# Shaping an antibody interface against a PadR-domain protein

The target is a transcription regulator containing a PadR N-terminal domain.

Target sequence: MTREHTSSSEYAEQLATQLRKGFLAYCVLKTCSHEPKYTSDIITQLRDAELVVVEGTIYPLLSRLQKDGLLSHEWQESEHGPPRKYYKTTDFGDEVVTQVGKKIAALTATMKKL

Starting antibody Fv: VH: QVQLQESGPGLVKPSETLSLTCTVSGFSVSSYAWHWVRQAPGKGLEWLGVISRSGSTKYNTPFTSRLTISVDTSKNQFSLKLSSVTAADTAVYYCARSLSGAFDHWGQGTLVTVSS VL: EIVLTQSPDFQSVTPKEKVTITCRASQSVSENLHWYQQKPDQSPKLLIKHVSTLESGIPSRFSGSGSGTDFTLTINSLEAEDAATYYCQQRRTGVITFGQGTKLEIK

Folding the sequences together gives this model.
Amino acid sequence: MTREHTSSSEYAEQLATQLRKGFLAYCVLKTCSHEPKYTSDIITQLRDAELVVVEGTIYPLLSRLQKDGLLSHEWQESEHGPPRKYYKTTDFGDEVVTQVGKKIAALTATMKKL
Amino acid sequence: QVQLQESGPGLVKPSETLSLTCTVSGFSVSSYAWHWVRQAPGKGLEWLGVISRSGSTKYNTPFTSRLTISVDTSKNQFSLKLSSVTAADTAVYYCARSLSGAFDHWGQGTLVTVSS
Amino acid sequence: EIVLTQSPDFQSVTPKEKVTITCRASQSVSENLHWYQQKPDQSPKLLIKHVSTLESGIPSRFSGSGSGTDFTLTINSLEAEDAATYYCQQRRTGVITFGQGTKLEIK
């Protein structure tokens, strides 16, 4: 059977994209669970961990995680400039991070059996 | 409005345990990551370790066997215990809060002298 | 361990002059570099975070620049109150280190 419309490279990228969506959300939550962070620091920390981060993806993701109750934000007041926004995980977000971490470990174990 | 206040004995005998407490005002101790930093007389700043919002700790390598950082949410405090001290542990000890990796609030520091 | 080396260790400076302090990292710290001022018998005070962002309440004569391994703190038109020791600090991967410090004195 000939596959004329979707190359193996294209199909592999489609699957990899779906995998990365959930993983990026977990990574954002994980880094915010350690301490409150500015958006720029979230991006820097993820890039320093060698995760490919597209800024146009991060802002909608943060908004969604906040709307879903996994993140909250606070404002740091400034005497000489505008307030700066920080994100941190909620208690619910911390529980989700822990549970997703266990599921990732289980996936790694499954891969080793295959 | 946010204040950090170190407290504890100013004099500790060699081989004993150095114990300090940082009392946090203006914020819940469970809302941020909290650090201990020390400065020996005439020397630079040395990071000791951190306790994160989740309660997990990370210690600077030379201190991993001797250092314990803990939190008491009911008193809004976090604490340092450093065992088996020597004269080399004489320093001003600071508690500090981090935000995006920078220390934006510091206690005033407390001198601990290790001497017989 | 990422080592931060400051230059110079000590500098005696004249008021109103420009002062430059450097901080070199033994490996890249990206933008994870912060600057502190410590006056005698006082706690450190955050001046600049993430290379170039002034903390609230810090005079505009202070500025920071650099990236990767080489960073600079600049004081334009030095004032007498700027006599202090200055430290750089990094947190790339969760382990924190400080530079050895640069002491500024006023002539």

The target site centers on the E35–Y38 loop and its flanking helices, with neighboring strands and a second loop, E77–H80. All structures and binding effects here are computational estimates that await experimental testing.

Binder residues are labeled heavy-chain or light-chain and numbered sequentially along each chain; unlabeled residues belong to the target. Each variant is compared with its parent, the best design so far.

## 1. Light-chain S56N

Light-chain S56, in CDR-L2, only grazes E79. Predicted affinity is higher than the parent's. The asparagine rests against E79 and hydrogen-bonds to the E77 and E79 backbone, which its longer amide probably reaches more easily. The change is kept.

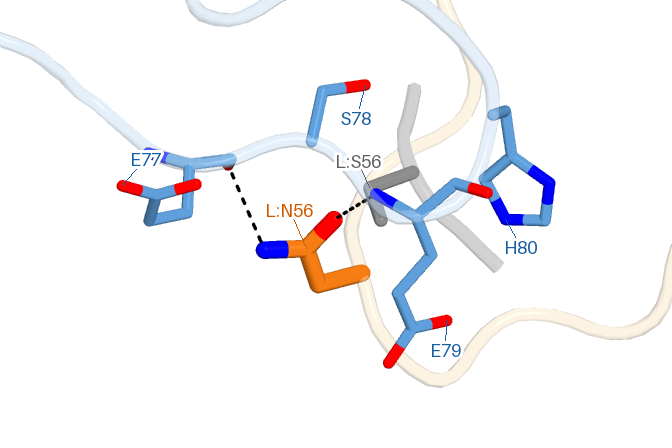
Light-chain S56N beside E77–H80, with the old side chain gray, the new one orange and target residues blue. Here and below, any dashes link polar atoms that lie close in one sampled model; the text follows the consensus of the predictions, so the two can differ.

## 2. Heavy-chain R53T+S56E

In CDR-H2, heavy-chain R53 bonds to the T89 backbone and pairs with D94, while heavy-chain S56 brushes H34. The modelled interface is plausibly more stable. Threonine hydrogen-bonds to T89 and the S33 backbone, and glutamate forms a salt bridge with K30. Either could explain the gain, and both carry forward.

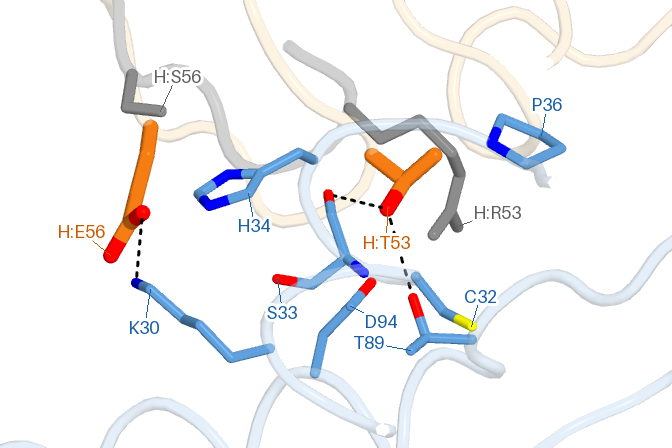
Heavy-chain R53T+S56E with K30, S33, T89 and D94.

## 3. Light-chain N32F+N56S

Light-chain N32, in CDR-L1, hydrogen-bonds to D48; light-chain N56 holds the E77 and E79 backbone. The binder's predicted hold is much weaker, so the parent stays. Phenylalanine lies against T44, Q45 and D48, but both positions lose their hydrogen bonds. Nonpolar contact may compensate poorly on this polar surface.

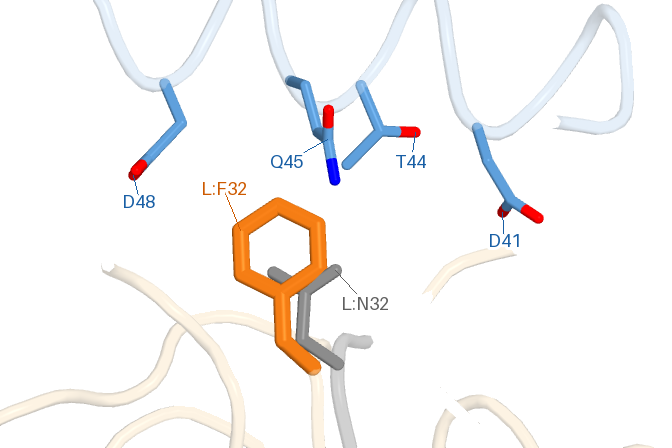
Light-chain N32F with D41, T44, Q45 and D48.

## 4. Heavy-chain L99F and light-chain L54I+E55D

Heavy-chain L99, in CDR-H3, sits against P36, Y38 and Y86. Light-chain L54 contacts H80, which light-chain E55 skims. The target is expected to find this variant a far looser partner, and it is dropped. Phenylalanine adds Q76, and the H80 contacts persist, so the contacts do not explain the loss.

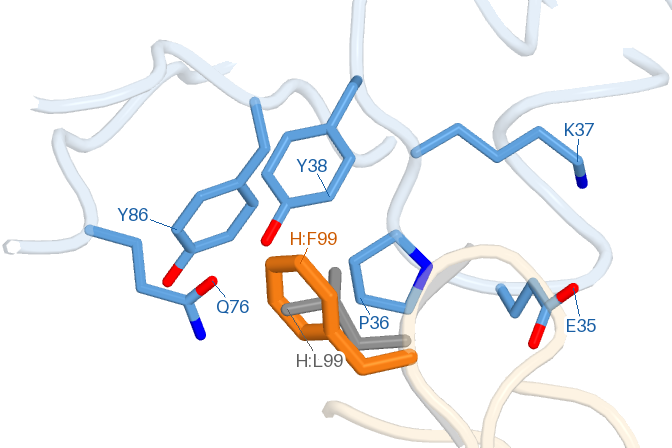
Heavy-chain L99F with P36, Y38, Q76 and Y86.

## 5. Heavy-chain S31G and light-chain S30G+R91K

Heavy-chain S31 (CDR-H1) touches K88, light-chain S30 (CDR-L1) bonds to D48, and light-chain R91 (CDR-L3) pairs with E35 and D41. This binder is predicted to engage about as tightly as the parent, which stays. The glycines make little or no contact, and lysine keeps only the E35 salt bridge, suggesting that the lost interactions contribute little overall.

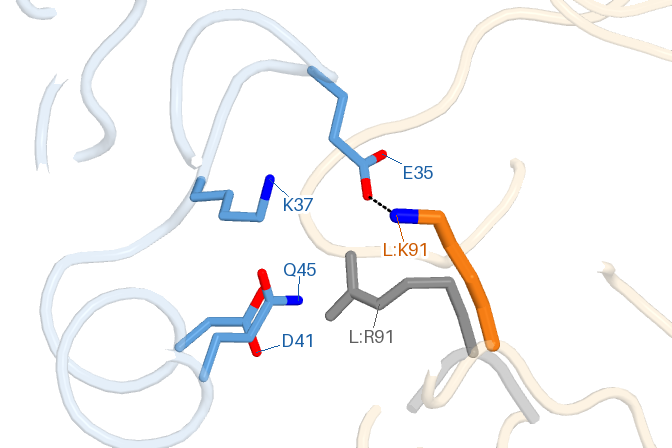
Light-chain R91K with E35, K37 and D41.

## 6. Light-chain T53W+I96A

Light-chain T53, in CDR-L2, scarcely reaches R84; light-chain I96, in CDR-L3, has no lasting target contact. In the model, this looks like a better binder and becomes the parent. Tryptophan lies against Y38 and R84, while alanine remains out of contact. A broad ring suits aromatic and arginine neighbors, making it the likelier contributor, although neither change is tested alone.

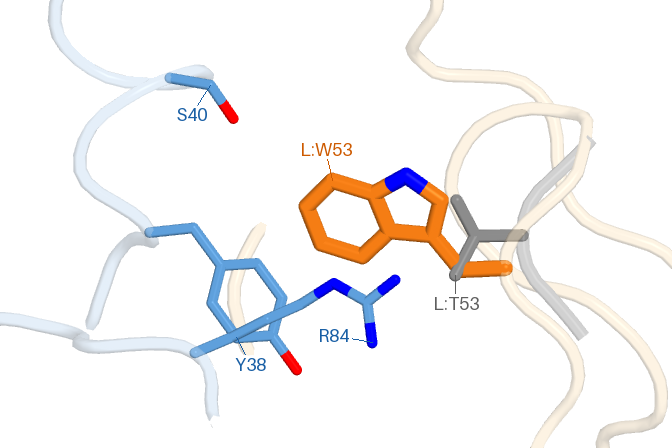
Light-chain T53W with Y38, S40 and R84.

## 7. Heavy-chain S31G and light-chain N56S

Heavy-chain S31 now grazes P36 and K88, and light-chain N56 bonds to the E77 and E79 backbone. Computed affinity is similar, and the parent stays. Glycine remains peripheral; serine loses the backbone bonds but rests against E79. The asparagine's earlier advantage may therefore depend on context.

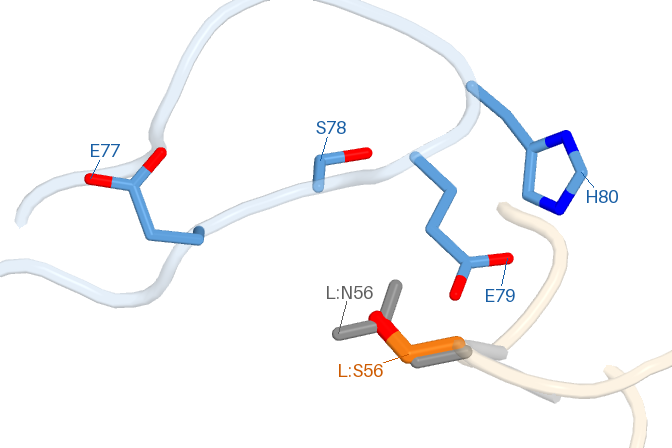
Light-chain N56S beside E77–H80.

## 8. Heavy-chain T53I+S100N

Heavy-chain T53 bonds to the S33 backbone. Heavy-chain S100, in CDR-H3, hydrogen-bonds with E35, P36, Y38 and D41. The modelled interface is plausibly far less stable, and the pair is discarded. Isoleucine trades the S33 bond for contact with E35 and P36, while asparagine loses the E35 and Y38 bonds. Small hydroxyl side chains may fit better this close to the target backbone.

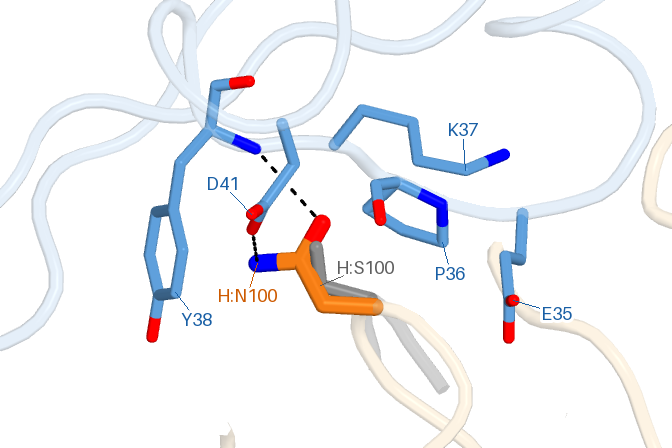
Heavy-chain S100N with E35–Y38 and D41.

## 9. Heavy-chain E56R and light-chain R91S

Heavy-chain E56 pairs with K30, and light-chain R91 with E35. The predicted hold is essentially unchanged, so the parent remains. Both salt bridges disappear, leaving faint contacts with T98 and Q45. Neither seems essential, perhaps because pairing charges barely repays the cost of removing their water.

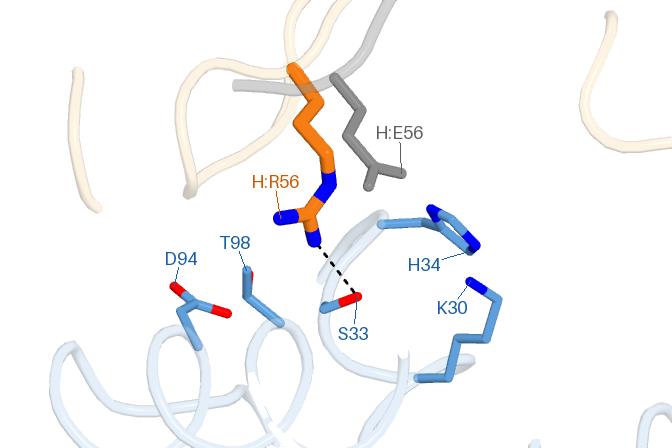
Heavy-chain E56R with K30, H34 and T98.

## 10. Heavy-chain S31F and light-chain S30Y+R91S

Heavy-chain S31 skims P36 and K88, light-chain S30 bonds to D48, and light-chain R91 pairs with E35. The target is predicted to find this a looser partner, and it is set aside. Phenylalanine meets K88, tyrosine meets T44 and D48 without the hydrogen bond, and the salt bridge goes. Since variant 9 tolerates light-chain R91S, the bulky rings are the likelier cause.

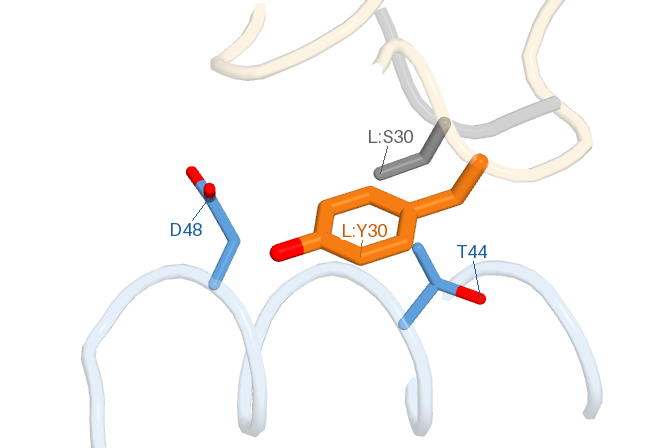
Light-chain S30Y with T44 and D48.

## 11. Heavy-chain S54G+L99F

Heavy-chain S54 rests on D94, and heavy-chain L99 on P36, Y38 and Y86. This binder is expected to engage less tightly than the parent, which stays. Glycine leaves D94. Phenylalanine keeps leucine's partners and gains a backbone bond to E35, but heavy-chain Y32 and G101 lose hydrogen bonds. Together with variant 4, this suggests that the ring fits poorly, though it is never isolated.

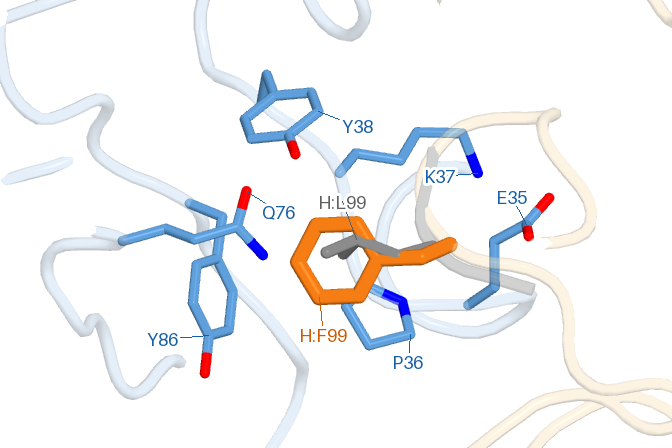
Heavy-chain L99F with E35, P36, Y38 and Y86.

## 12. Heavy-chain S98G+A102L and light-chain V95P

In CDR-H3, heavy-chain S98 hydrogen-bonds to E35; heavy-chain A102 and light-chain V95 (CDR-L3) make no persistent target contact. Computationally, this looks like a better binder, and all three changes are kept. Glycine and leucine only brush the target, and proline stays clear. However, heavy-chain H35 now bonds to E35, and heavy-chain T53 regains bonds to S33 and T89, so the benefit may come indirectly through loop shape.

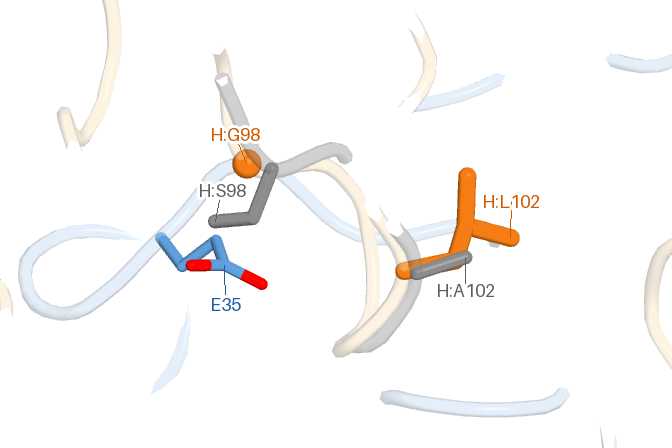
Heavy-chain S98G+A102L beside E35.

## 13. Heavy-chain G98A and light-chain L54I+R91S

Heavy-chain G98 grazes E35 and P36, light-chain L54 contacts H80, and light-chain R91 pairs with E35. Predicted affinity is lower, so the parent stands. Alanine and isoleucine preserve their contacts, while serine loses the target. Heavy-chain T53 and S100 also shed hydrogen bonds, suggesting a shift that cannot be assigned to one change.

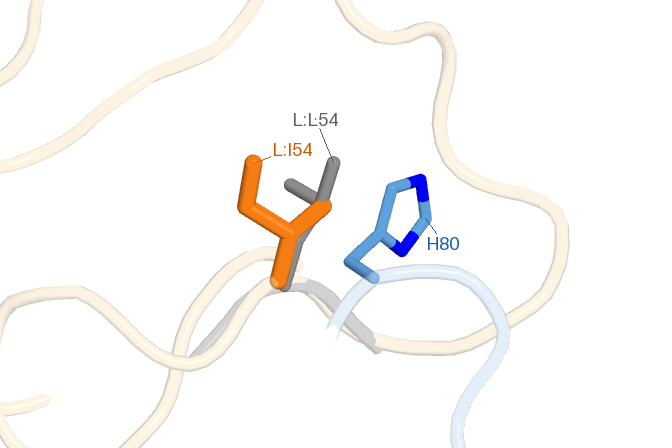
Light-chain L54I beside H80.

## 14. Heavy-chain S100T+L102F

Heavy-chain S100 bonds to the central loop and D41; heavy-chain L102 skims E35. The computed interface is plausibly much less stable, and neither change is kept. Threonine retains serine's hydrogen bonds, while phenylalanine reaches Y38 and heavy-chain L99 loses contact with it. Crowding around Y38 by either larger residue is a possible cause.

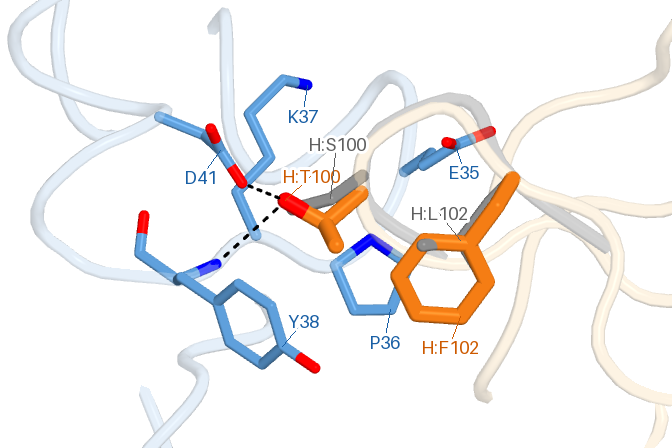
Heavy-chain S100T+L102F with E35–Y38 and D41.

## 15. Heavy-chain T53R+S54K and light-chain N32F

Heavy-chain T53 bonds to S33, T89 and D94, heavy-chain S54 touches D94, and light-chain N32 bonds to D41. The predicted hold is weaker, and the parent is retained. Arginine pairs with D94, lysine meets S33 and H34, and phenylalanine contacts D41 and T44. Losing hydrogen bonds to D41, E35 and K88 may outweigh these additions.

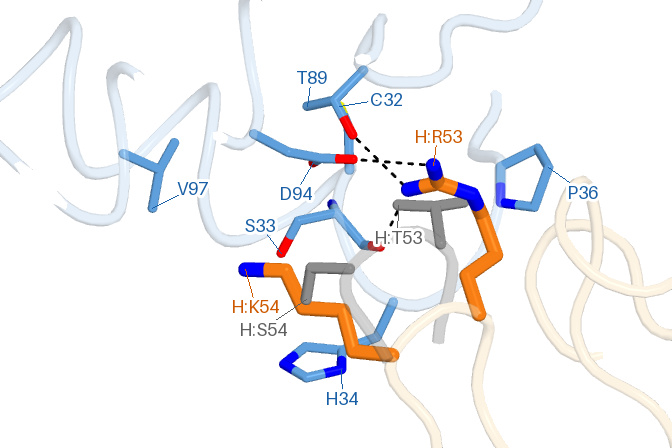
Heavy-chain T53R+S54K with S33, H34, T89 and D94.

## The resulting design

Variant 12 is the best overall, with predicted binding far better than the start. It carries heavy-chain R53T+S56E+S98G+A102L and light-chain T53W+S56N+V95P+I96A.

Final sequence: VH: QVQLQESGPGLVKPSETLSLTCTVSGFSVSSYAWHWVRQAPGKGLEWLGVISTSGETKYNTPFTSRLTISVDTSKNQFSLKLSSVTAADTAVYYCARGLSGLFDHWGQGTLVTVSS VL: EIVLTQSPDFQSVTPKEKVTITCRASQSVSENLHWYQQKPDQSPKLLIKHVSWLENGIPSRFSGSGSGTDFTLTINSLEAEDAATYYCQQRRTGPATFGQGTKLEIK

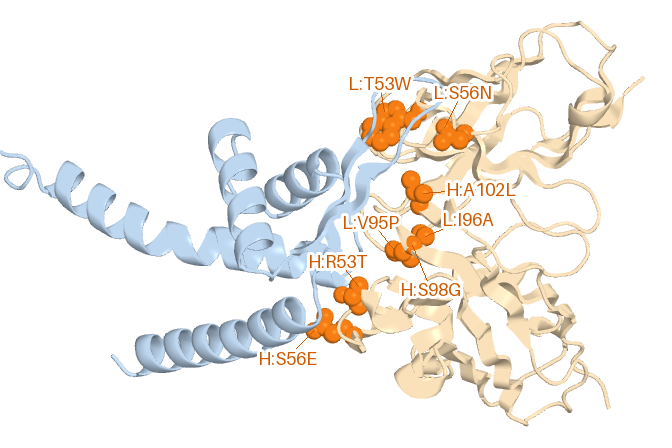
The final complex, with the target pale blue, the binder pale orange and side chains that differ from the start as orange spheres.

## What this target wants

The predictions favor a closely fitted CDR-H3: leucine at heavy-chain 99 against P36, Y38 and Y86, and a small serine at heavy-chain 100 bonding to the central loop and D41. Heavy-chain G98 and L102 with light-chain P95 are favored as a group.

Around this core, they favor hydrogen-bonding residues, namely threonine at heavy-chain 53 and asparagine at light-chain 32, plus a broad aromatic at light-chain 53 over Y38 and R84. Asparagine at light-chain 56 helps in at least one context. The salt bridges from heavy-chain E56 and light-chain R91 appear more negotiable.

The predictions argue against enlarging heavy-chain 100 or placing aromatic rings at heavy-chain 31, 99 or 102 and light-chain 30 or 32. These cautions all come from combined changes, so the blame on any single position remains tentative.